# Mutating a nanobody against a CheW-like protein

The target is a CheW-like domain-containing protein from a Poribacteria bacterium.

Target sequence: MSRRETFLCFSIDDNLLAIPIGSAVKVTRMMAFSPIDSDVEGVMGVVNLHGRTAYLLDISPKLGLPPRDPSPDKIVVFLEEDGVLVGVIADDLKGIFEAEAVDGMAPLSNLIEAFIPGDDMIALLNPKAITGMVKP

Starting nanobody, numbered sequentially rather than by an antibody scheme: QVQLQESGGGLVQPGGSLRLSCAASGSISNFVNMGWYRQAPGKQRELVAAIVIDRYTFYADSVKGRFTISRDNAKNTVYLQMNSLKPEDTAVYYCTAREKGESGSYWGQGTQVTVSS

Modelled complex:
């Protein structure tokens, strides 16, 4: 049975990515962050989002894309799963839309769980896998 | 301007194989998403297989284990290897590709695949 869902779309290195709107908290411009040393690829540091602490993540290398430079022209897509708030650095916000995702896939990365077909061919990210990057 | 051209379609018996090719013509740049859709008479166009973010492959449930999508970046060509073909695979197969930095996708004109005794 197909189900239509609402997604937030953004881009990294001109690749279109989405998360379910229910996982999205906020999108901001790049903000100052406190760098941390981490053994986990992509963990850049921590930011304060209106009194909440969030890990700042660059997921690009795990997707096979070039690392994002945390310059002021970047955006941060904040998402939350299981009480864990993270910010994902990205290039551009593309908007909110409704679509049906195609489930019948075996992705090569646990960060991508589905595909949204159409003219734009958008990869659907797995929010639980993203927040899972910062679990001990 | 990029144009996509499918080839390799034809008539094949059930259980047979075909390999579709989709080549870009004209000036081209880096494609980030490529895929195959099909449309049978009286049915809506449906996804068959896709490569997104230049590496993640997706397949419709009806073709998993039988079809394989691949690409050759040096030739700007995407392929669909179709094995164990069934009559229900009969359709016009369309190639699509999204160029990096572009909105929307290019579409080919289609190639007919007919699976019949």
């Amino acid at each position: 049975m197909s189900r239509r869902e609402t997604f937030l779309c953004f881009s990294i290195d001109d690749n279109l990515l989405a998360i379910p709107i229910g996982s999205a908290v906020k999108v901001t411009r790049m903000m100052a962050f406190s760098p941390i040393d981490s053994d986990v690829e992509g963990v850049m540091g921590v930011v304060n989002l209106h009194g909440r602490t969030a890990y700042l993540l660059d997921i690009s290398p795990k997707l096979g894309l070039p690392p994002r430079d945390p310059s002021p022209d970047k955006i941060v897509v904040f998402l939350e799963e299981d009480g864990v708030l993270v910010g994902v650095i990205a290039d551009d916000l593309k908007g909110i839309f409704e679509a049906e995702a195609v489930d019948g896939m075996a992705p090569l990365s646990n960060l991508i769980e589905a595909f949204i077909p159409g003219d734009d061919m958008i990869a659907l990210l797995n929010p639980k896998a993203i927040t899972g990057m910062v679990k001990p | 301007q990029v144009q996509l051209q499918e080839s390799g379609g034809g008539l094949v018996q059930p259980g047979g194989s075909l390999r579709l090719s989709c080549a870009a013509s004209g000036s081209i740049s880096n494609f980030v998403n490529m895929g195959w859709y099909r449309q049978a008479p009286g049915k809506q166009r449906e996804l068959v297989a896709a490569i997104v973010i230049d590496r993640y492959t997706f397949y419709a449930d009806s073709v998993k284990g039988r079809f394989t999508i691949s690409r050759d970046n040096a030739k700007n060509t995407v392929y669909l290897q179709m094995n164990s073909l069934k009559p229900e695979d009969t359709a016009v197969y369309y190639c699509t590709a999204r160029e990096k930095g572009e909105s929307g996708s290019y579409w080919g004109q289609g190639t007919q695949v007919t699976v019949s005794s």

All structures and mutation effects described here are computed predictions, not measurements.

## R98K

R98K is predicted to be damaging relative to the starting nanobody, which serves as the reference. In the binder's CDR3 loop, Arg98 hydrogen-bonds to the backbone of target Asp14 and lies against target Leu16 and Asp120. The lysine variant cannot be placed reliably on the target. Since lysine is also positive, arginine's reach or its broad hydrogen-bonding group may matter beyond its charge.

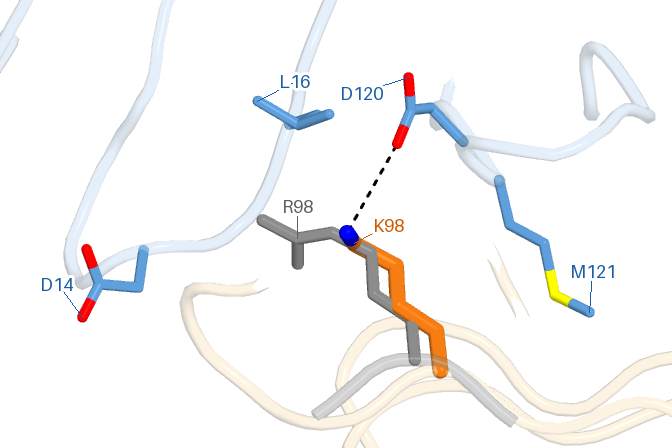
R98K beside target Asp14, Leu16 and Asp120, with the old side chain in gray, the new one in orange and target residues in blue. Each close-up shows one of several predicted models, with close polar atoms joined by dashes; only those that persist from model to model count as bonds in the text.

## F58Y/Y59I/R98Y

Together, F58Y/Y59I/R98Y are expected to reduce affinity sharply. In the reference, CDR2 residue Phe58 rests on target Met105, Ile112, Ala114 and Phe115, while its neighbor Tyr59 only grazes the target. The variant's binding geometry is uncertain, and the effect of altering this hydrophobic contact cannot be separated from that of losing binder Arg98.

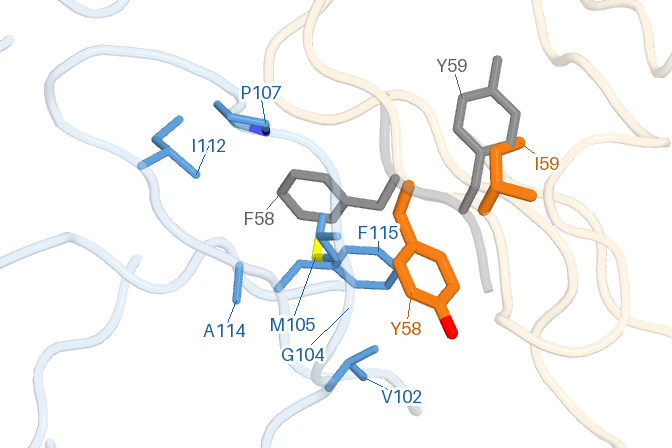
F58Y and Y59I near target Met105, Ile112, Ala114 and Phe115.

## R55H

A reduction in affinity is expected for R55H. Arg55 in CDR2 contacts target Gly64 and hydrogen-bonds to its backbone, whereas histidine merely brushes target Leu63. Binder Asn33 and Tyr56 also lose their hydrogen bonds to the target backbone. Histidine may be unable to present a donor where arginine does.

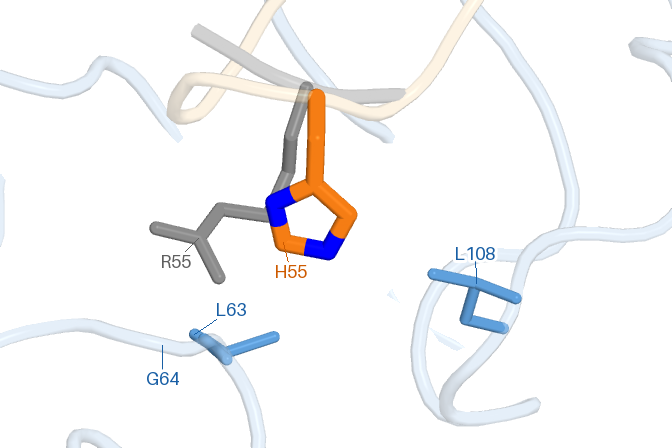
R55H with target Leu63, Gly64 and Leu108.

## F58L/R98Q/S105G

F58L/R98Q/S105G is predicted to be severely damaging. The binder gives up the aromatic ring of Phe58, the charge of Arg98 and the hydroxyl through which Ser105 bonds to the backbone of target Asp119. No dependable model of the complex emerges, and any of these changes could contribute.

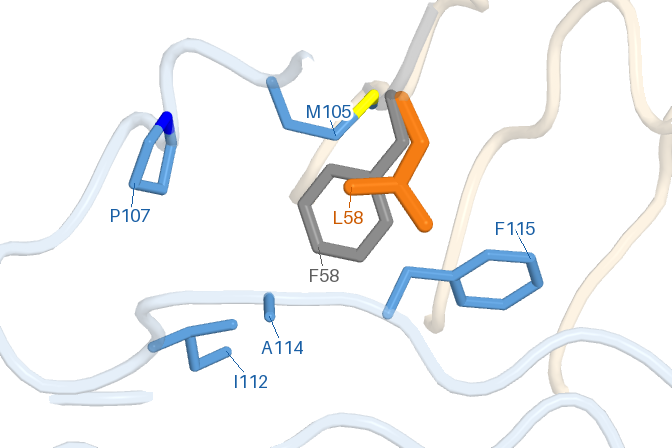
F58L, with the variant overlaid on the reference pose, near target Met105, Ile112 and Phe115.

## I53V

On its own, I53V is expected to reduce affinity. Ile53 in CDR2 touches target Asn15 and Leu65; valine, one carbon smaller, keeps Leu65 but trades Asn15 for target Ile112. Binder Val32 picks up the Asn15 contact, while binder Arg55 loses its packing against target Gly64. These shifts offer no clear cause, and the starting nanobody remains the reference.

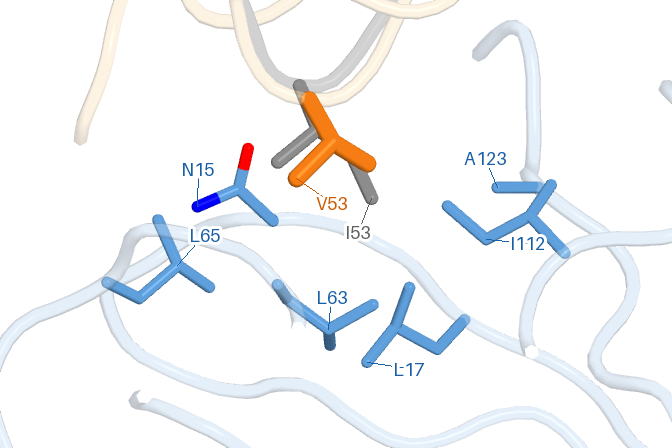
I53V among target Asn15, Leu65 and Ile112.

## V52I

V52I is predicted to be advantageous and becomes the reference. Val52 in CDR2 reaches only Phe115 on the target, but isoleucine also meets Met121 and Ala123. Its extra carbon probably fills this hydrophobic patch more completely.

Elsewhere, binder Arg98 gains a salt bridge to target Asp120, and the backbone of binder Gly101 bonds to target Asp14. Binder Asn33, Gly104 and Ser105 give up some hydrogen bonding, apparently an affordable cost.

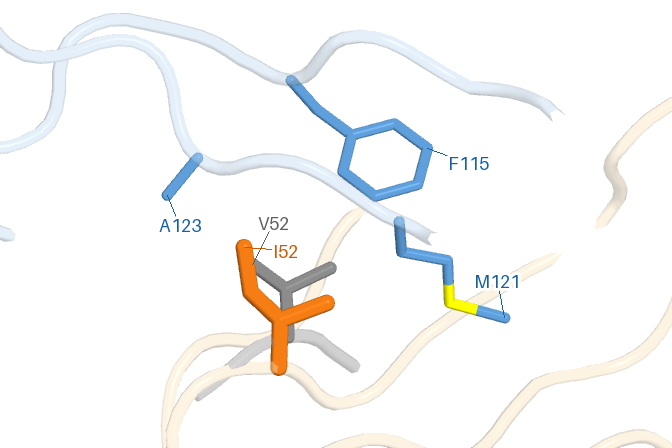
V52I against target Phe115, Met121 and Ala123.

## I53V/D54E/E99A

Added to V52I, I53V/D54E/E99A is expected to enhance affinity, and all three mutations are carried forward. Binder Asp54 has no persistent target contact, but the longer glutamate hydrogen-bonds to target Asn15 and touches Leu65, despite approaching the like charge of target Asp13. Binder Val53 contacts target Asn15, Leu65 and Ile112, and binder Asn33 regains its bond to the backbone of target Met121. Position 99 of the binder makes no lasting contact before or after.

Glutamate's reach is a plausible explanation, given that I53V alone is unfavorable in the starting nanobody, but this variant does not isolate it.

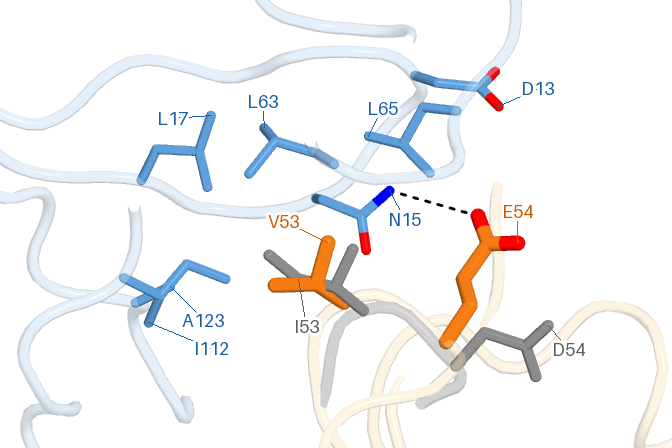
I53V and D54E near target Asp13, Asn15, Leu65 and Ile112.

## N33F

The prediction for N33F is strongly damaging. Asn33 in CDR1 sits against target Met121 and hydrogen-bonds to its backbone. Phenylalanine's side chain cannot make that bond and may be too bulky here, although the variant's placement is too uncertain to show this.

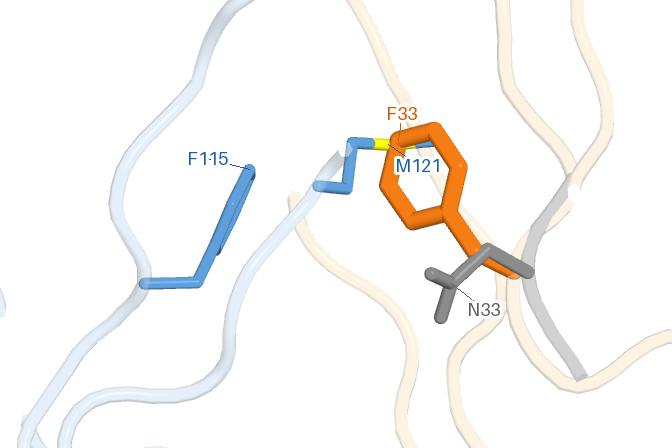
N33F, with the variant overlaid on the reference pose, beside target Phe115 and Met121.

## R55Y

R55Y is expected to reduce affinity greatly. Tyrosine still touches target Gly64 but lacks arginine's hydrogen bond to its backbone, and binder Glu54 loses its bond to target Asn15. New contacts from binder Tyr56 and Phe58 do not appear to compensate. As with histidine, a ring seems a poor substitute for a long, flexible hydrogen-bond donor.

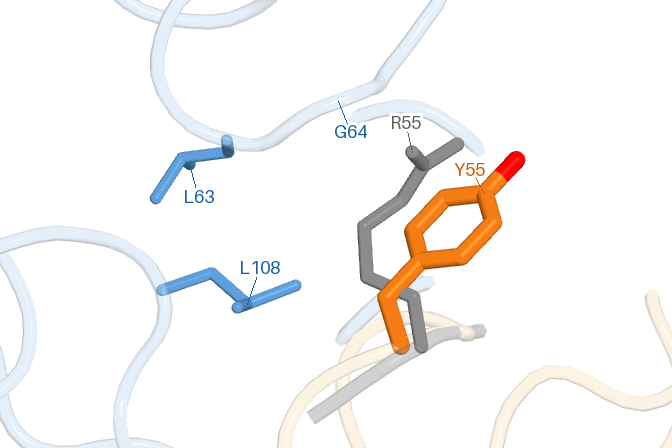
R55Y beside target Leu63, Gly64 and Leu108.

## N33I/G35I/R98G

A large loss of affinity is expected from N33I/G35I/R98G. The binder loses the amide of Asn33 and the salt bridge from Arg98 to target Asp120. It also gains a branched side chain where Gly35 lies at the fringe of target Met121. With no trustworthy pose and simultaneous changes, the cause cannot be narrowed down.

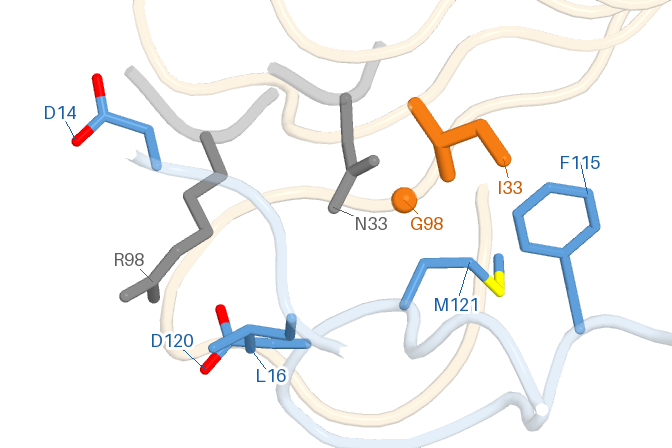
N33I and R98G with target Asp14, Leu16, Asp120 and Met121.

## V53I/E54N/T57P

The combination V53I/E54N/T57P is predicted to be damaging. Binder Ile53 retains target Asn15 and Leu65 but not Ile112. The shorter Asn54 keeps none of glutamate's contacts, and Pro57 loses threonine's faint contact with target Leu108. The result fits a need for reach at binder position 54, though proline could also constrain CDR2 unfavorably.

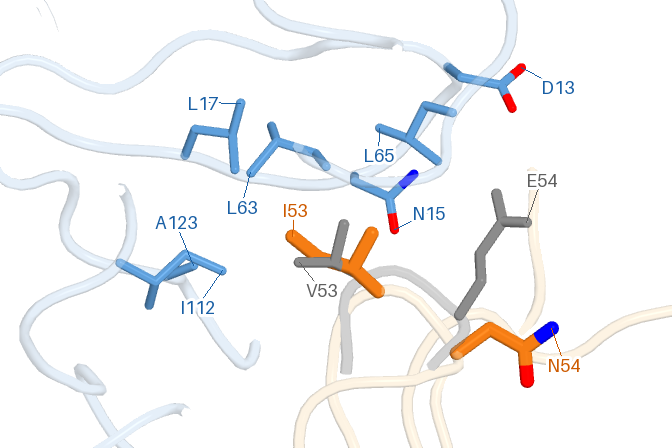
V53I and E54N near target Asp13, Asn15, Leu65 and Ile112.

## G35N

G35N is predicted to be tolerated, with essentially no change, and is not carried forward. Asparagine at this CDR1 position makes fuller contact with target Met121 than glycine does. Among other shifts, however, binder Asn33 loses its bond to the Met121 backbone, and binder Ser105 loses its bond to target Asp120. Gains and losses may simply cancel.

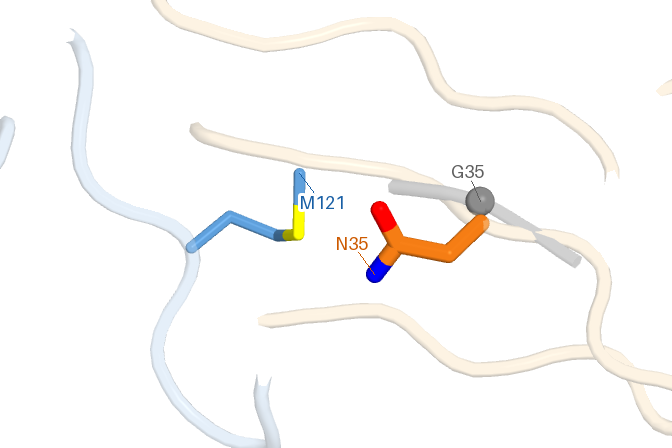
G35N next to target Met121.

## V53I/E54R/R98K

V53I/E54R/R98K is expected to reduce affinity substantially. Arginine at binder position 54 might seem a natural partner for target Asp13, yet it forms no stable contact. Binder Lys98 only skims target Asp14, lacking arginine's salt bridge to Asp120 and its contact with Leu16. Binder Ile53 again misses target Ile112. The mutations cannot be judged separately, but they show that a complementary charge does not ensure a modelled salt bridge.

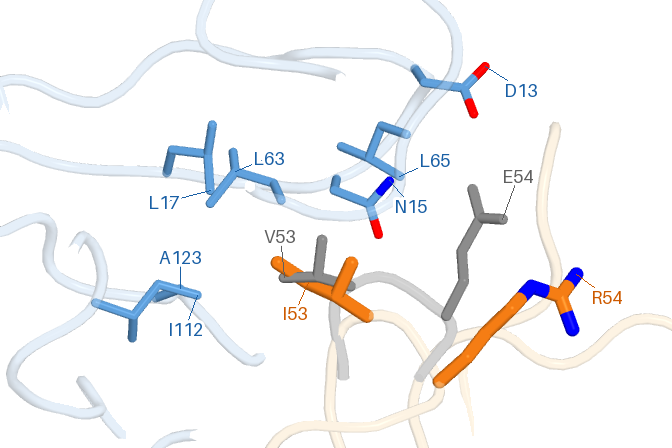
V53I and E54R with target Asp13, Asn15, Leu65 and Ile112.

## V32L

V32L is predicted to be highly damaging. Val32 in CDR1 fits against target Asp14 and Asn15, whereas leucine keeps only Asp14. Binder Glu54 also loses its hydrogen bond to target Asn15 and its contact with Leu65. The longer side chain may disturb the way CDR1 and CDR2 meet around Asn15.

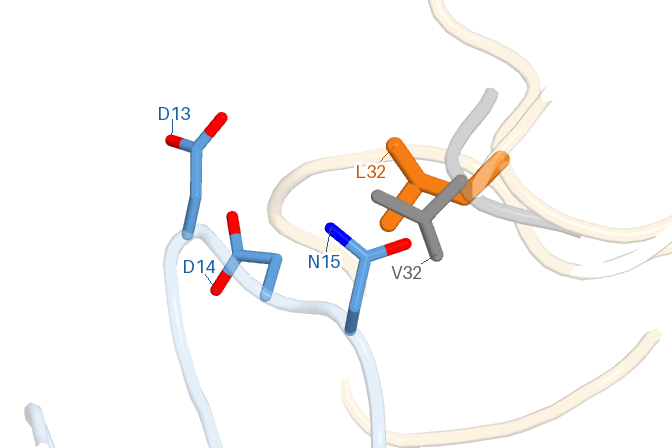
V32L beside target Asp13, Asp14 and Asn15.

## S105G

Affinity is expected to fall with S105G. Ser105 in CDR3 hydrogen-bonds to target Asp120 and to the backbone of Asp119, while glycine keeps only a marginal contact with Asp119. The salt bridge from binder Arg98 to Asp120 disappears too, although new bonds to the target backbone form elsewhere. Serine's hydroxyl probably helps hold CDR3 against this acidic loop.

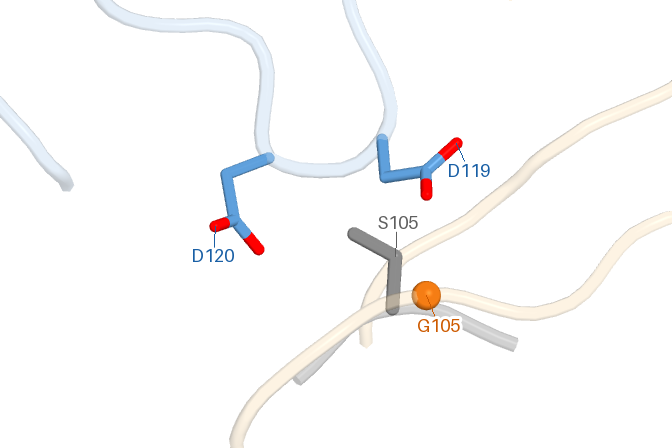
S105G with target Asp119 and Asp120.

## N30D/V53I/T57P

N30D/V53I/T57P is predicted to be very damaging. Binder position 30 makes no sustained contact in either form, position 57 stays peripheral, and Ile53 lacks valine's contact with target Ile112. Unchanged binder residues suffer as well: Ile52 loses target Met121, and Glu54 loses its bond to target Asn15. This suggests a shift in CDR2, without showing which mutation is responsible.

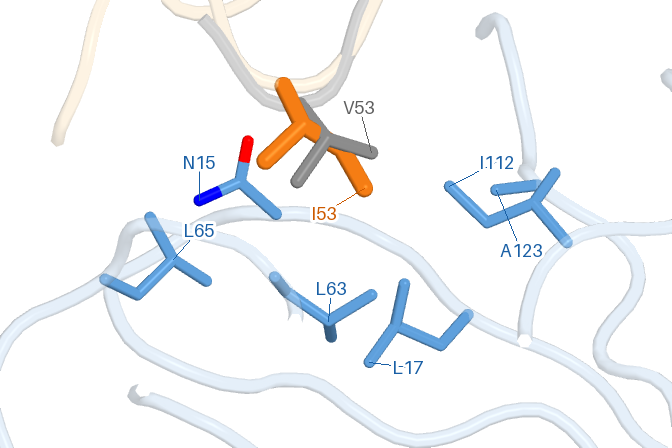
V53I among target Asn15, Leu65 and Ile112.

## F58V

F58V is expected to enhance affinity and joins the reference. Before the mutation, binder Phe58 lies against target Met105 and Phe115; valine keeps Phe115 and exchanges Met105 for Leu108. Meanwhile, binder Val53 loses target Ile112 and binder Glu54 loses target Leu65. A compact hydrophobic side chain may settle more easily beside Leu108, but the contacts alone do not explain the gain.

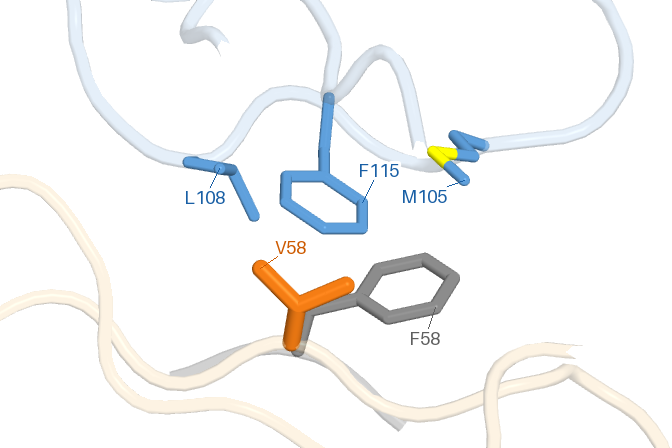
F58V against target Met105, Leu108 and Phe115.

## I28V

I28V is predicted to be tolerated but neutral, so the reference stands. Neither isoleucine nor valine at this CDR1 position engages the target consistently, which fits the lack of an effect.

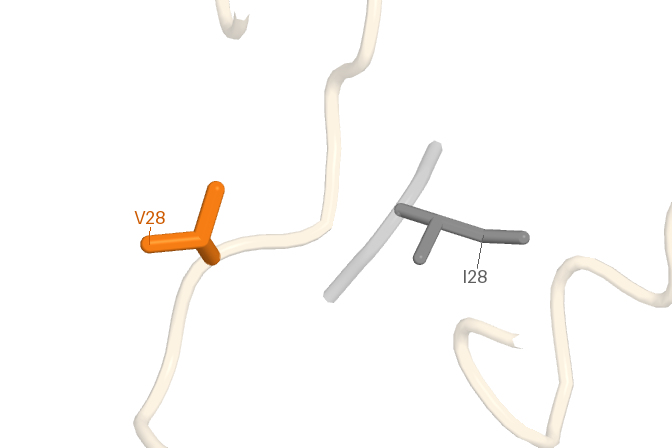
I28V, with the previous binder overlaid on the new pose and no target residue near enough to draw.

## The resulting nanobody: V52I/I53V/D54E/F58V/E99A

The best design carries V52I/I53V/D54E/F58V/E99A. Its interface is modelled with confidence, and its affinity is expected to be far higher than that of the starting nanobody.

Final sequence: QVQLQESGGGLVQPGGSLRLSCAASGSISNFVNMGWYRQAPGKQRELVAAIIVERYTVYADSVKGRFTISRDNAKNTVYLQMNSLKPEDTAVYYCTARAKGESGSYWGQGTQVTVSS

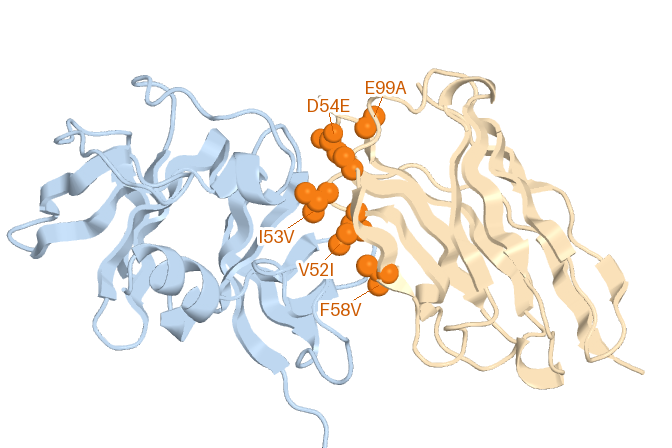
The whole final complex, with the target in pale blue, the binder in pale orange and the side chains that differ from the start as orange spheres.

## What this target wants from a binder

The predictions favor branched aliphatic side chains on the target's hydrophobic patch of Leu108, Phe115, Met121 and Ala123. Binder Ile52 and Val58 cover it, and each is supported by a single mutation. One is larger than the residue it replaces and the other smaller, so fit appears to matter more than bulk. Framework residues Tyr37 and Leu47 also touch this patch, but are untested.

For the target's acidic loops, the predictions favor a basic and polar CDR3. Binder Arg98 forms a salt bridge with target Asp120, and the small hydroxyl-bearing Ser105 bonds to the same loop. Binder Lys100 and framework Arg45, also untested, pair with target Asp13 and Asp119, respectively.

Exposed target backbone is best served by hydrogen-bonding side chains: binder Asn33 at target Met121, and binder Arg55 at target Gly64. Around target Asn15, the favored binder residues are a compact Val32 and the pair Val53 and Glu54, though that pair's benefit is seen only together with E99A.

The predictions argue against aromatic rings at binder positions 33 and 55, leucine at 32 and glycine at 105. Every variant that replaces Arg98 fares worse, even with lysine. Proline at 57 and asparagine or arginine at 54 also deserve caution, although they appear only in combinations.